Designing a minibinder against methyltransferase tpcH

The binder covers a largely helical surface of methyltransferase tpcH from Colletotrichum, where aromatic and other nonpolar side chains lie among charged and polar ones, with loops alongside. Every effect described here rests on a computed assessment of a modelled interface, so neither structures nor outcomes are measurements.

The target sequence, possibly one domain of the protein, is: MFRILKPGGRLATSTWAFEGWVPGTFEALTNLSLPNQKPVAWPQESCQLTRIWSPGMWDSDYFTAAMYKNVGFKDVRPDVVSDPVLFHSPEQFCAVYQGLQFSVVEKYWSKEEKEKLTPRLAETFTKYLRKKHNGDPFGFERSFVVCSGTKPLK

The starting 77-residue minibinder is: ETFKDENGKEYSKDDIKDFLGIDADDYDGYQLLALVELDDGSKVAVFQKSPDEEVFVRLKPGDNSAIVKTYKAVPTL

Modelled complex:
Amino acid sequence: MFRILKPGGRLATSTWAFEGWVPGTFEALTNLSLPNQKPVAWPQESCQLTRIWSPGMWDSDYFTAAMYKNVGFKDVRPDVVSDPVLFHSPEQFCAVYQGLQFSVVEKYWSKEEKEKLTPRLAETFTKYLRKKHNGDPFGFERSFVVCSGTKPLK
Amino acid sequence: ETFKDENGKEYSKDDIKDFLGIDADDYDGYQLLALVELDDGSKVAVFQKSPDEEVFVRLKPGDNSAIVKTYKAVPTL
Repeated sequence: MFRILKPGGRLATSTWAFEGWVPGTFEALTNLSLPNQKPVAWPQESCQLTRIWSPGMWDSDYFTAAMYKNVGFKDVRPDVVSDPVLFHSPEQFCAVYQGLQFSVVEKYWSKEEKEKLTPRLAETFTKYLRKKHNGDPFGFERSFVVCSGTKPLK
Repeated sequence: ETFKDENGKEYSKDDIKDFLGIDADDYDGYQLLALVELDDGSKVAVFQKSPDEEVFVRLKPGDNSAIVKTYKAVPTL
């Protein structure tokens, strides 16, 4: 990104810092497996989620700022922005997060796991969340690292 | 022994110790991904043990000891 910016141009990025649903969904899947195999792979902590797309610690504002500085950006401004989310039902949660859930499946699951176990994800999560929250609305903490920096003038 | 960053620049263990005040012997053989000072005066090193594991080291301005955190990927079958 640095190379393609004009001098004086400013880059801004955002990445997941914390996704409060991750530990609960990991717990919900501890018994989901093919016969006689270990449970499917799933992130245990939010910091493992960002690694689906890139190695590194992009859930950290200090790491993100260090990477900007390392490539030559000036006036680097990292921040963590809180954006909590509320769901009225487990089905709403599954609909909203389906894309992220499928990204985990695509990255880590075997072909057979994808074919046989992916159709059971929504049921597994909704049963877990309904039991955990007694059918009441529930929410998750979430936050994002946002960072910006300026390419120096010539 | 030295550490090489992704741009090929070399840093000795003494360079790391001078910069962060830490003993770099624990990170022998790791790839150095970053060694920088941030605008707030924090000093940061990022070492990569493997494609699936990094160590983040940060020293705040005025602190006598660095914060160290290890990050690992989700295991694959």

The binder presents strands 3 to 6 and nearby loops. Its Val36, Leu38, Val44, Val46 and Phe56 cover the target helix carrying Tyr62, Phe63 and Ala66, while its Asp39 and Glu54 form salt bridges with target Lys69 and Arg51, respectively. Each variant is made from the best design so far and compared with it.

Lys72Glu, on binder strand 6, is predicted to be neutral. Both side chains only graze target Gln48 and Arg51, which may be why reversing the charge matters little. The mutation is not kept.

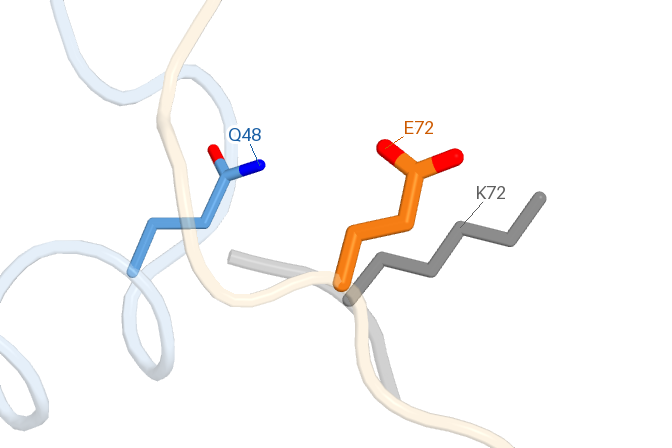
Lys72Glu is shown near target Gln48, with the old side chain in gray, the new one in orange and the target in blue. In every panel, a dashed line is a polar contact in that particular model; only those that persist from model to model count as bonds in the text.

Asp40Leu, in a binder loop, is predicted to be deleterious. The aspartate makes only glancing contact with target Tyr62, and the leucine variant cannot be placed reliably on the target. So slight a contact does not explain the loss, though aspartate often supports turns. Asp40 stays.

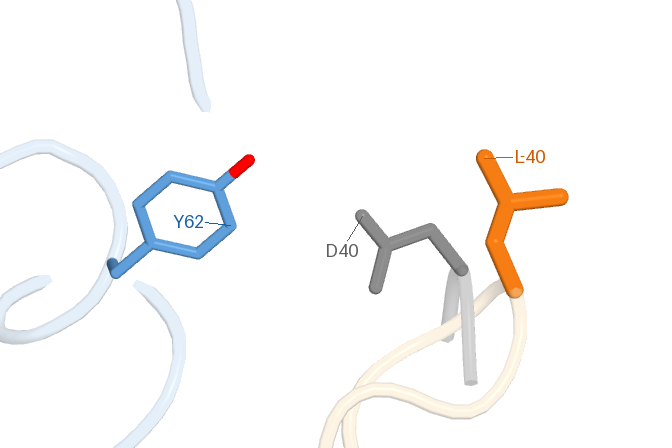
Asp40Leu is shown beside target Tyr62.

Val36Ser, on strand 3, is predicted to destabilize the complex and is dropped. Valine rests against target Ala66, Lys69 and Asn70, whereas the serine variant has no dependable binding geometry. A small polar side chain probably covers this stretch of helix poorly, and serine also favors strands less than valine does.

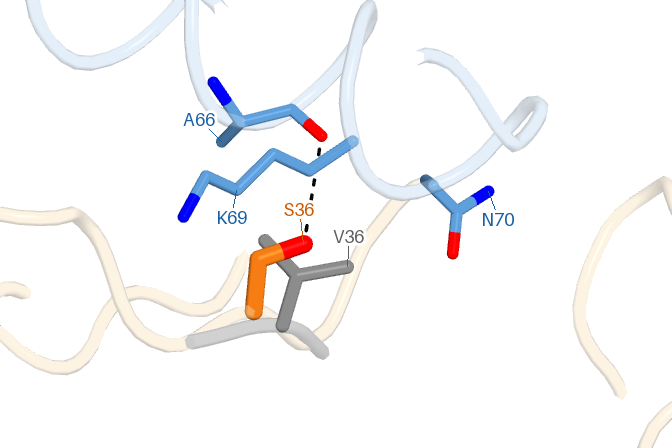
Val36Ser is shown with target Ala66, Lys69 and Asn70.

The variant combining Leu35Glu on strand 3 with Tyr71Phe on strand 6 scores below the best design so far. Leu35 merely brushes target Asn70, while Tyr71 lies against target Cys47 and Met57. The new complex is too uncertain to interpret, so the cost could come from the added charge, the missing hydroxyl or both. Neither mutation is kept.

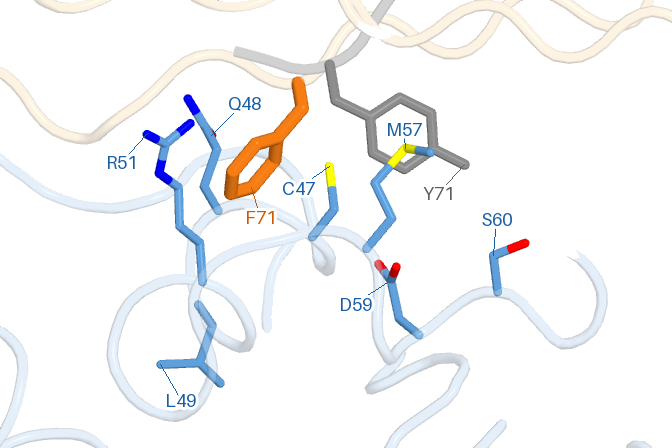
Tyr71Phe is shown among target Cys47, Gln48, Arg51, Met57 and Asp59.

For Leu38Ile on strand 3 with Asp39Ser in the following loop, the predicted effect is negative. Leu38 sits against target Tyr62, Ala65 and Ala66. Asp39 pairs with target Lys69 and hydrogen-bonds to the backbone of target Val76. No trustworthy arrangement emerges for the variant. Altered branching or the shorter, uncharged serine could be responsible, and both are discarded.

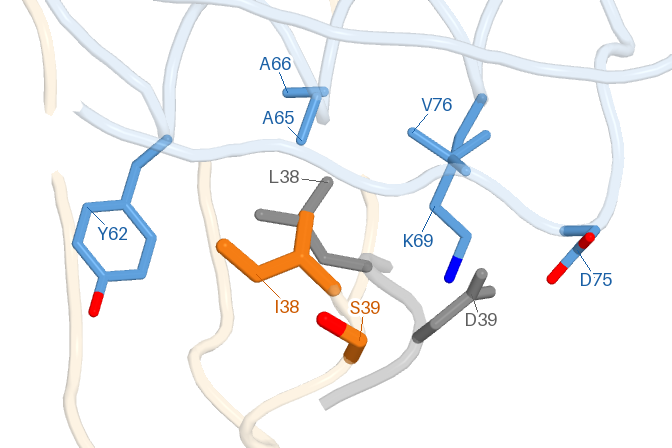
Leu38Ile and Asp39Ser are shown with target Tyr62, Ala65, Ala66, Lys69, Asp75 and Val76.

Phe56Leu on strand 5, together with Leu77Gln at the binder's C-terminus, is predicted to stabilize the complex. Leucine keeps the ring's contacts with target Met57, Tyr62 and Phe63, and Gln77 settles against target Lys38, which Leu77 hardly reached. Binder Val46 now meets target Met67 and binder Glu54 meets target Met57, although the backbone hydrogen bond from binder Pro51 to target Arg51 disappears. The smaller leucine may let the sheet sit closer, but the two contributions cannot be separated. This becomes the best design so far.

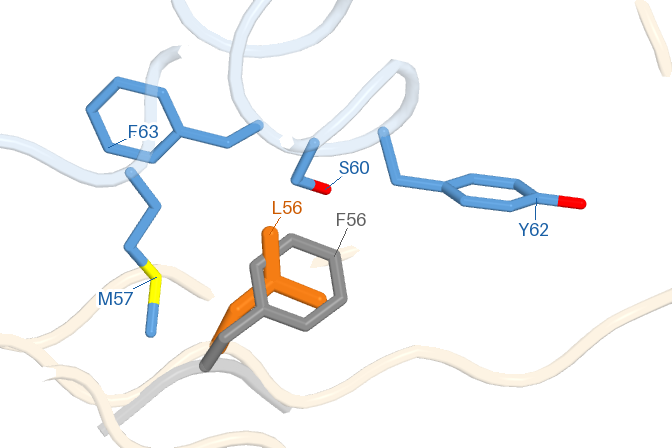
Phe56Leu is shown with target Met57, Ser60, Tyr62 and Phe63.

With Leu38Tyr and the strand 5 mutation Val55Ile, the binder is predicted to bind far worse. Leu38 now nestles against target Tyr62, Ala65 and Lys69, while Val55 only skims target Met57. The variant's placement is uncertain. Crowding by the tyrosine ring is plausible, though Val55Ile may contribute, and neither is retained.

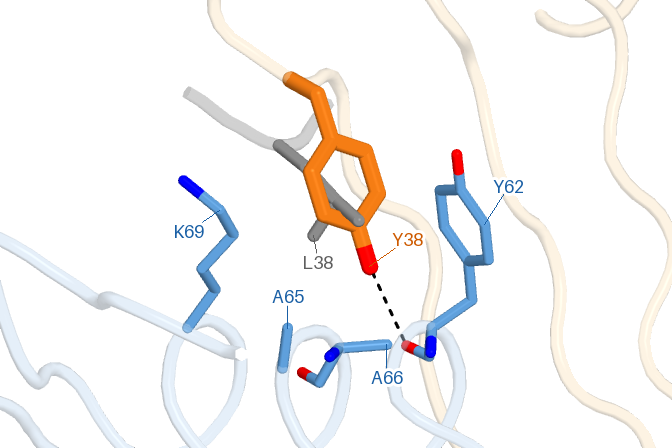
Leu38Tyr is shown against target Tyr62, Ala65, Ala66 and Lys69.

The loop mutations Asp39Asn and Ala73Ser are together predicted to be neutral. Asn39 keeps the hydrogen bond to the target Val76 backbone, giving up both the salt bridge with target Lys69 and an unfavorable approach to target Asp75. Those electrostatic changes may cancel. Ala73 has little contact with target Gln48 and Arg51, whereas Ser73 makes a backbone hydrogen bond to Gln48. The pair is not adopted.

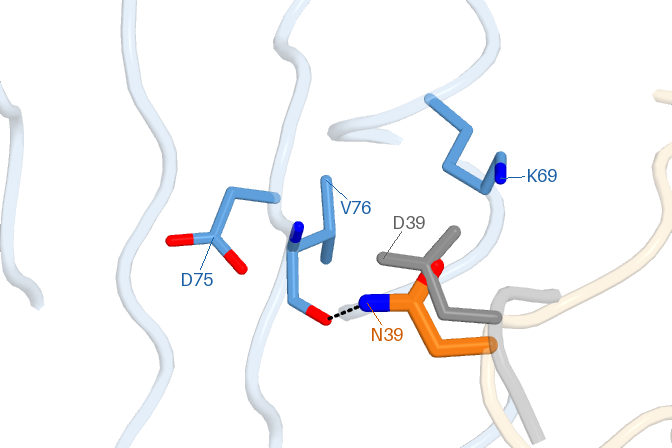
Asp39Asn is shown with target Lys69, Asp75 and Val76.

Ala73Phe scores about level with the best design so far. The ring reaches target Gln48, Arg51 and Tyr108, and hydrogen bonds appear from binder Pro51, Arg58 and Val74. However, Val74 loses its packing against target Pro43, Gln48 and Tyr108. The ring seems to take over its neighbor's role with no net gain, so Ala73 stays.

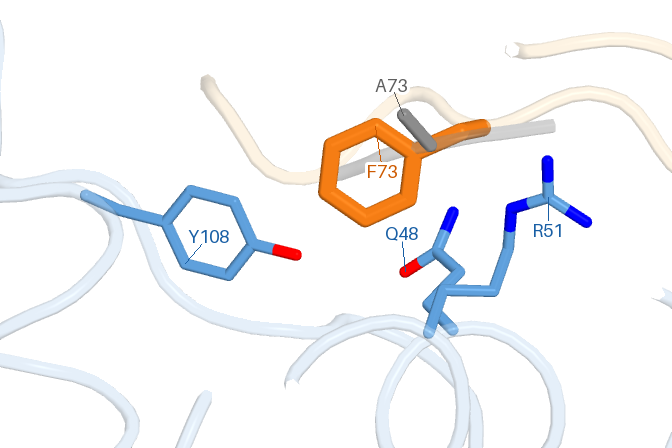
Ala73Phe is shown with target Gln48, Arg51 and Tyr108.

Glu37Tyr, on strand 3, is also predicted to be neutral. A backbone hydrogen bond to target Lys69 gives way to a marginal contact. Elsewhere, binder Lys69 gains a salt bridge with target Asp59, and binder Glu54 loses its hydrogen bond to the target Gly56 backbone. Side chain 37 appears to contribute little directly, and the mutation is left out.

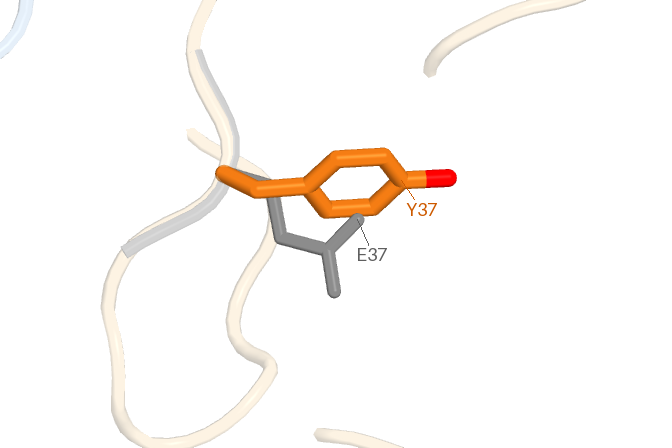
Glu37Tyr is shown with no target residue close enough to draw.

Tyr71Asn is predicted to be strongly beneficial. Like the tyrosine in the best design so far, asparagine touches target Cys47 and Met57 and hydrogen-bonds to target Asp59, but it adds a hydrogen bond to the Cys47 backbone. Backbone hydrogen bonds also form from binder Pro51 to target Arg51 and from binder Lys72 to target Gln48. A compact amide probably satisfies the polar groups here while letting nearby backbone approach. This fits the earlier loss with nonpolar phenylalanine, although that variant also carried Leu35Glu. Asn71 is carried forward in the new best design so far.

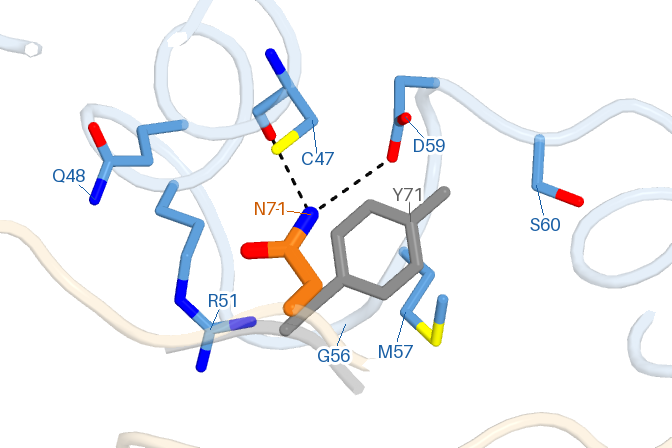
Tyr71Asn is shown among target Cys47, Gln48, Arg51, Gly56, Met57, Asp59 and Ser60.

Lys69Arg, on binder strand 6, leaves predicted binding essentially unchanged. Both residues lie at the fringe of target Met57, and exchanging one long positive side chain for another adds no clear interaction. The lysine remains.

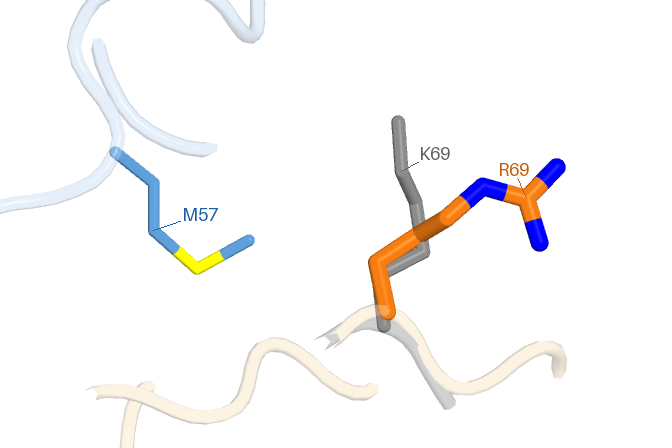
Binder Lys69Arg is shown near target Met57.

The predicted effect of the loop mutation Lys60Phe is negative. Lysine hydrogen-bonds to target Tyr62, while phenylalanine can only lean against it. The nonpolar contact apparently fails to replace the polar one, so Lys60 is retained.

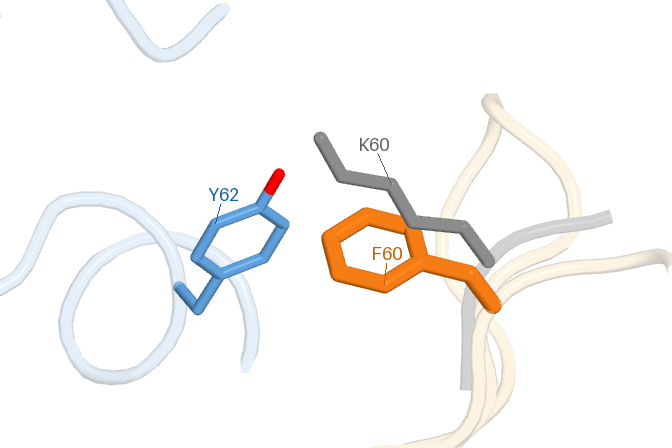
Lys60Phe is shown beside target Tyr62.

Leu38Ile paired with Glu54Ile on strand 5 scores far below the best design so far and is rejected. Ile38 keeps target Tyr62 and Ala65 but loses target Lys69. Ile54 still touches target Gly56 and Met57 and adds Phe63, but it forfeits the salt bridge with target Arg51 and the hydrogen bond to the Gly56 backbone. Binder Asn71 also shifts its packing from target Cys47 to Arg51. Losing the glutamate's polar bonds is a likely cost, though Leu38Ile may share the blame.

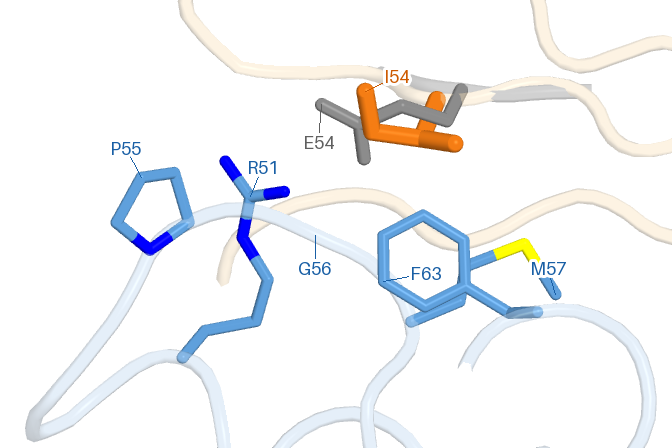
Glu54Ile is shown with target Arg51, Pro55, Gly56, Met57 and Phe63.

Leu33Ala, on strand 3, is predicted to destabilize the complex greatly. Both residues make the same backbone hydrogen bond to target Asn70, so the contacts do not account for this. Leucine may support the binder's own fold, and it stays.

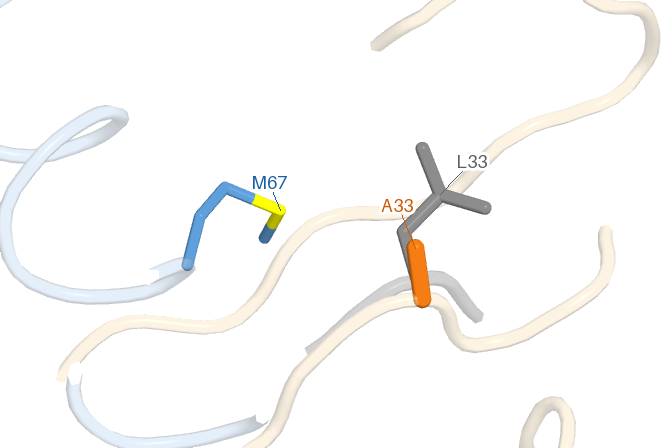
Leu33Ala is shown near target Met67.

A variant with Glu37Tyr and Leu38Met is predicted to bind worse. Position 37 remains peripheral to target Lys69. Methionine keeps leucine's partners and adds target Ala66, and binder Asp40 engages target Tyr62. However, binder Val44 loses Ala66, and binder Asp39 loses its hydrogen bond to target Val76 as it moves away from target Asp75. Since Glu37Tyr alone was neutral in an earlier design, methionine is the likelier cause, perhaps by displacing its neighbors. Neither is kept.

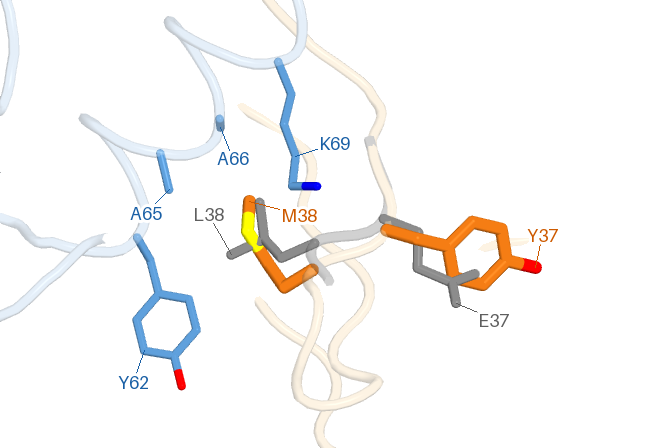
Leu38Met and Glu37Tyr are shown with target Tyr62, Ala65, Ala66 and Lys69.

Arg58Asn, on strand 5, is predicted to be deleterious and is not kept. Arginine both lies against target Tyr62 and hydrogen-bonds to it. Asparagine preserves the packing but appears too short for the bond, and a new contact between binder Asn71 and target Arg51 does not compensate.

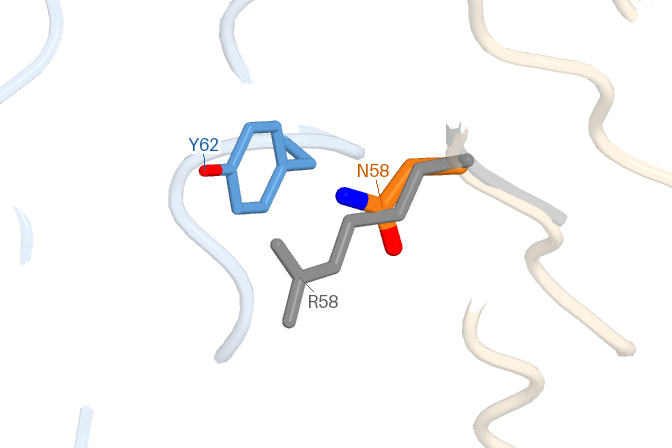
Arg58Asn is shown beside target Tyr62.

The best design overall carries Phe56Leu, Tyr71Asn and Leu77Gln. Its interface is modelled with confidence, and it is predicted to bind far better than the starting design.

Its sequence is: ETFKDENGKEYSKDDIKDFLGIDADDYDGYQLLALVELDDGSKVAVFQKSPDEEVLVRLKPGDNSAIVKTNKAVPTQ

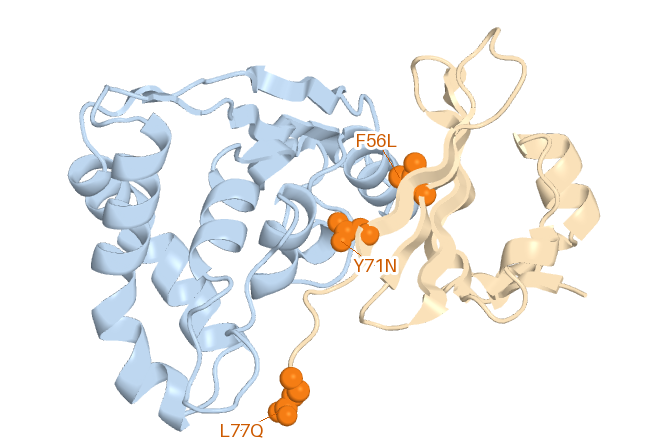
The final complex is shown with the target in pale blue, the binder in pale orange and the side chains that differ from the start as orange spheres.

Against this target, the predictions favor moderately sized aliphatic side chains over the helix bearing Tyr62, Phe63 and Ala66. Binder Val36, Leu38, Val44, Val46 and Leu56 supply this cover, while Val74 meets a separate patch around target Trp42 and Tyr108. Positions 44, 46 and 74 were never varied, and Leu56 arrived together with Gln77.

Around that center, the predictions favor polar groups with suitable reach. The clearest is the small amide of binder Asn71, bridging target Cys47 and Asp59. Long hydrogen-bond donors at binder positions 58 and 60 suit target Tyr62, and an acid at 54 appears to suit target Arg51. Binder positions 37, 69, 72 and 73 tolerate the substitutions tried, and 39 may need its hydrogen bond more than its charge.

The predictions argue against shrinking binder Leu33, making Val36 polar, or putting hydrophobic side chains at 40, 60 and probably 54. Replacing Leu38 also looks risky, since every variant that does so scores lower, although each carries a second mutation.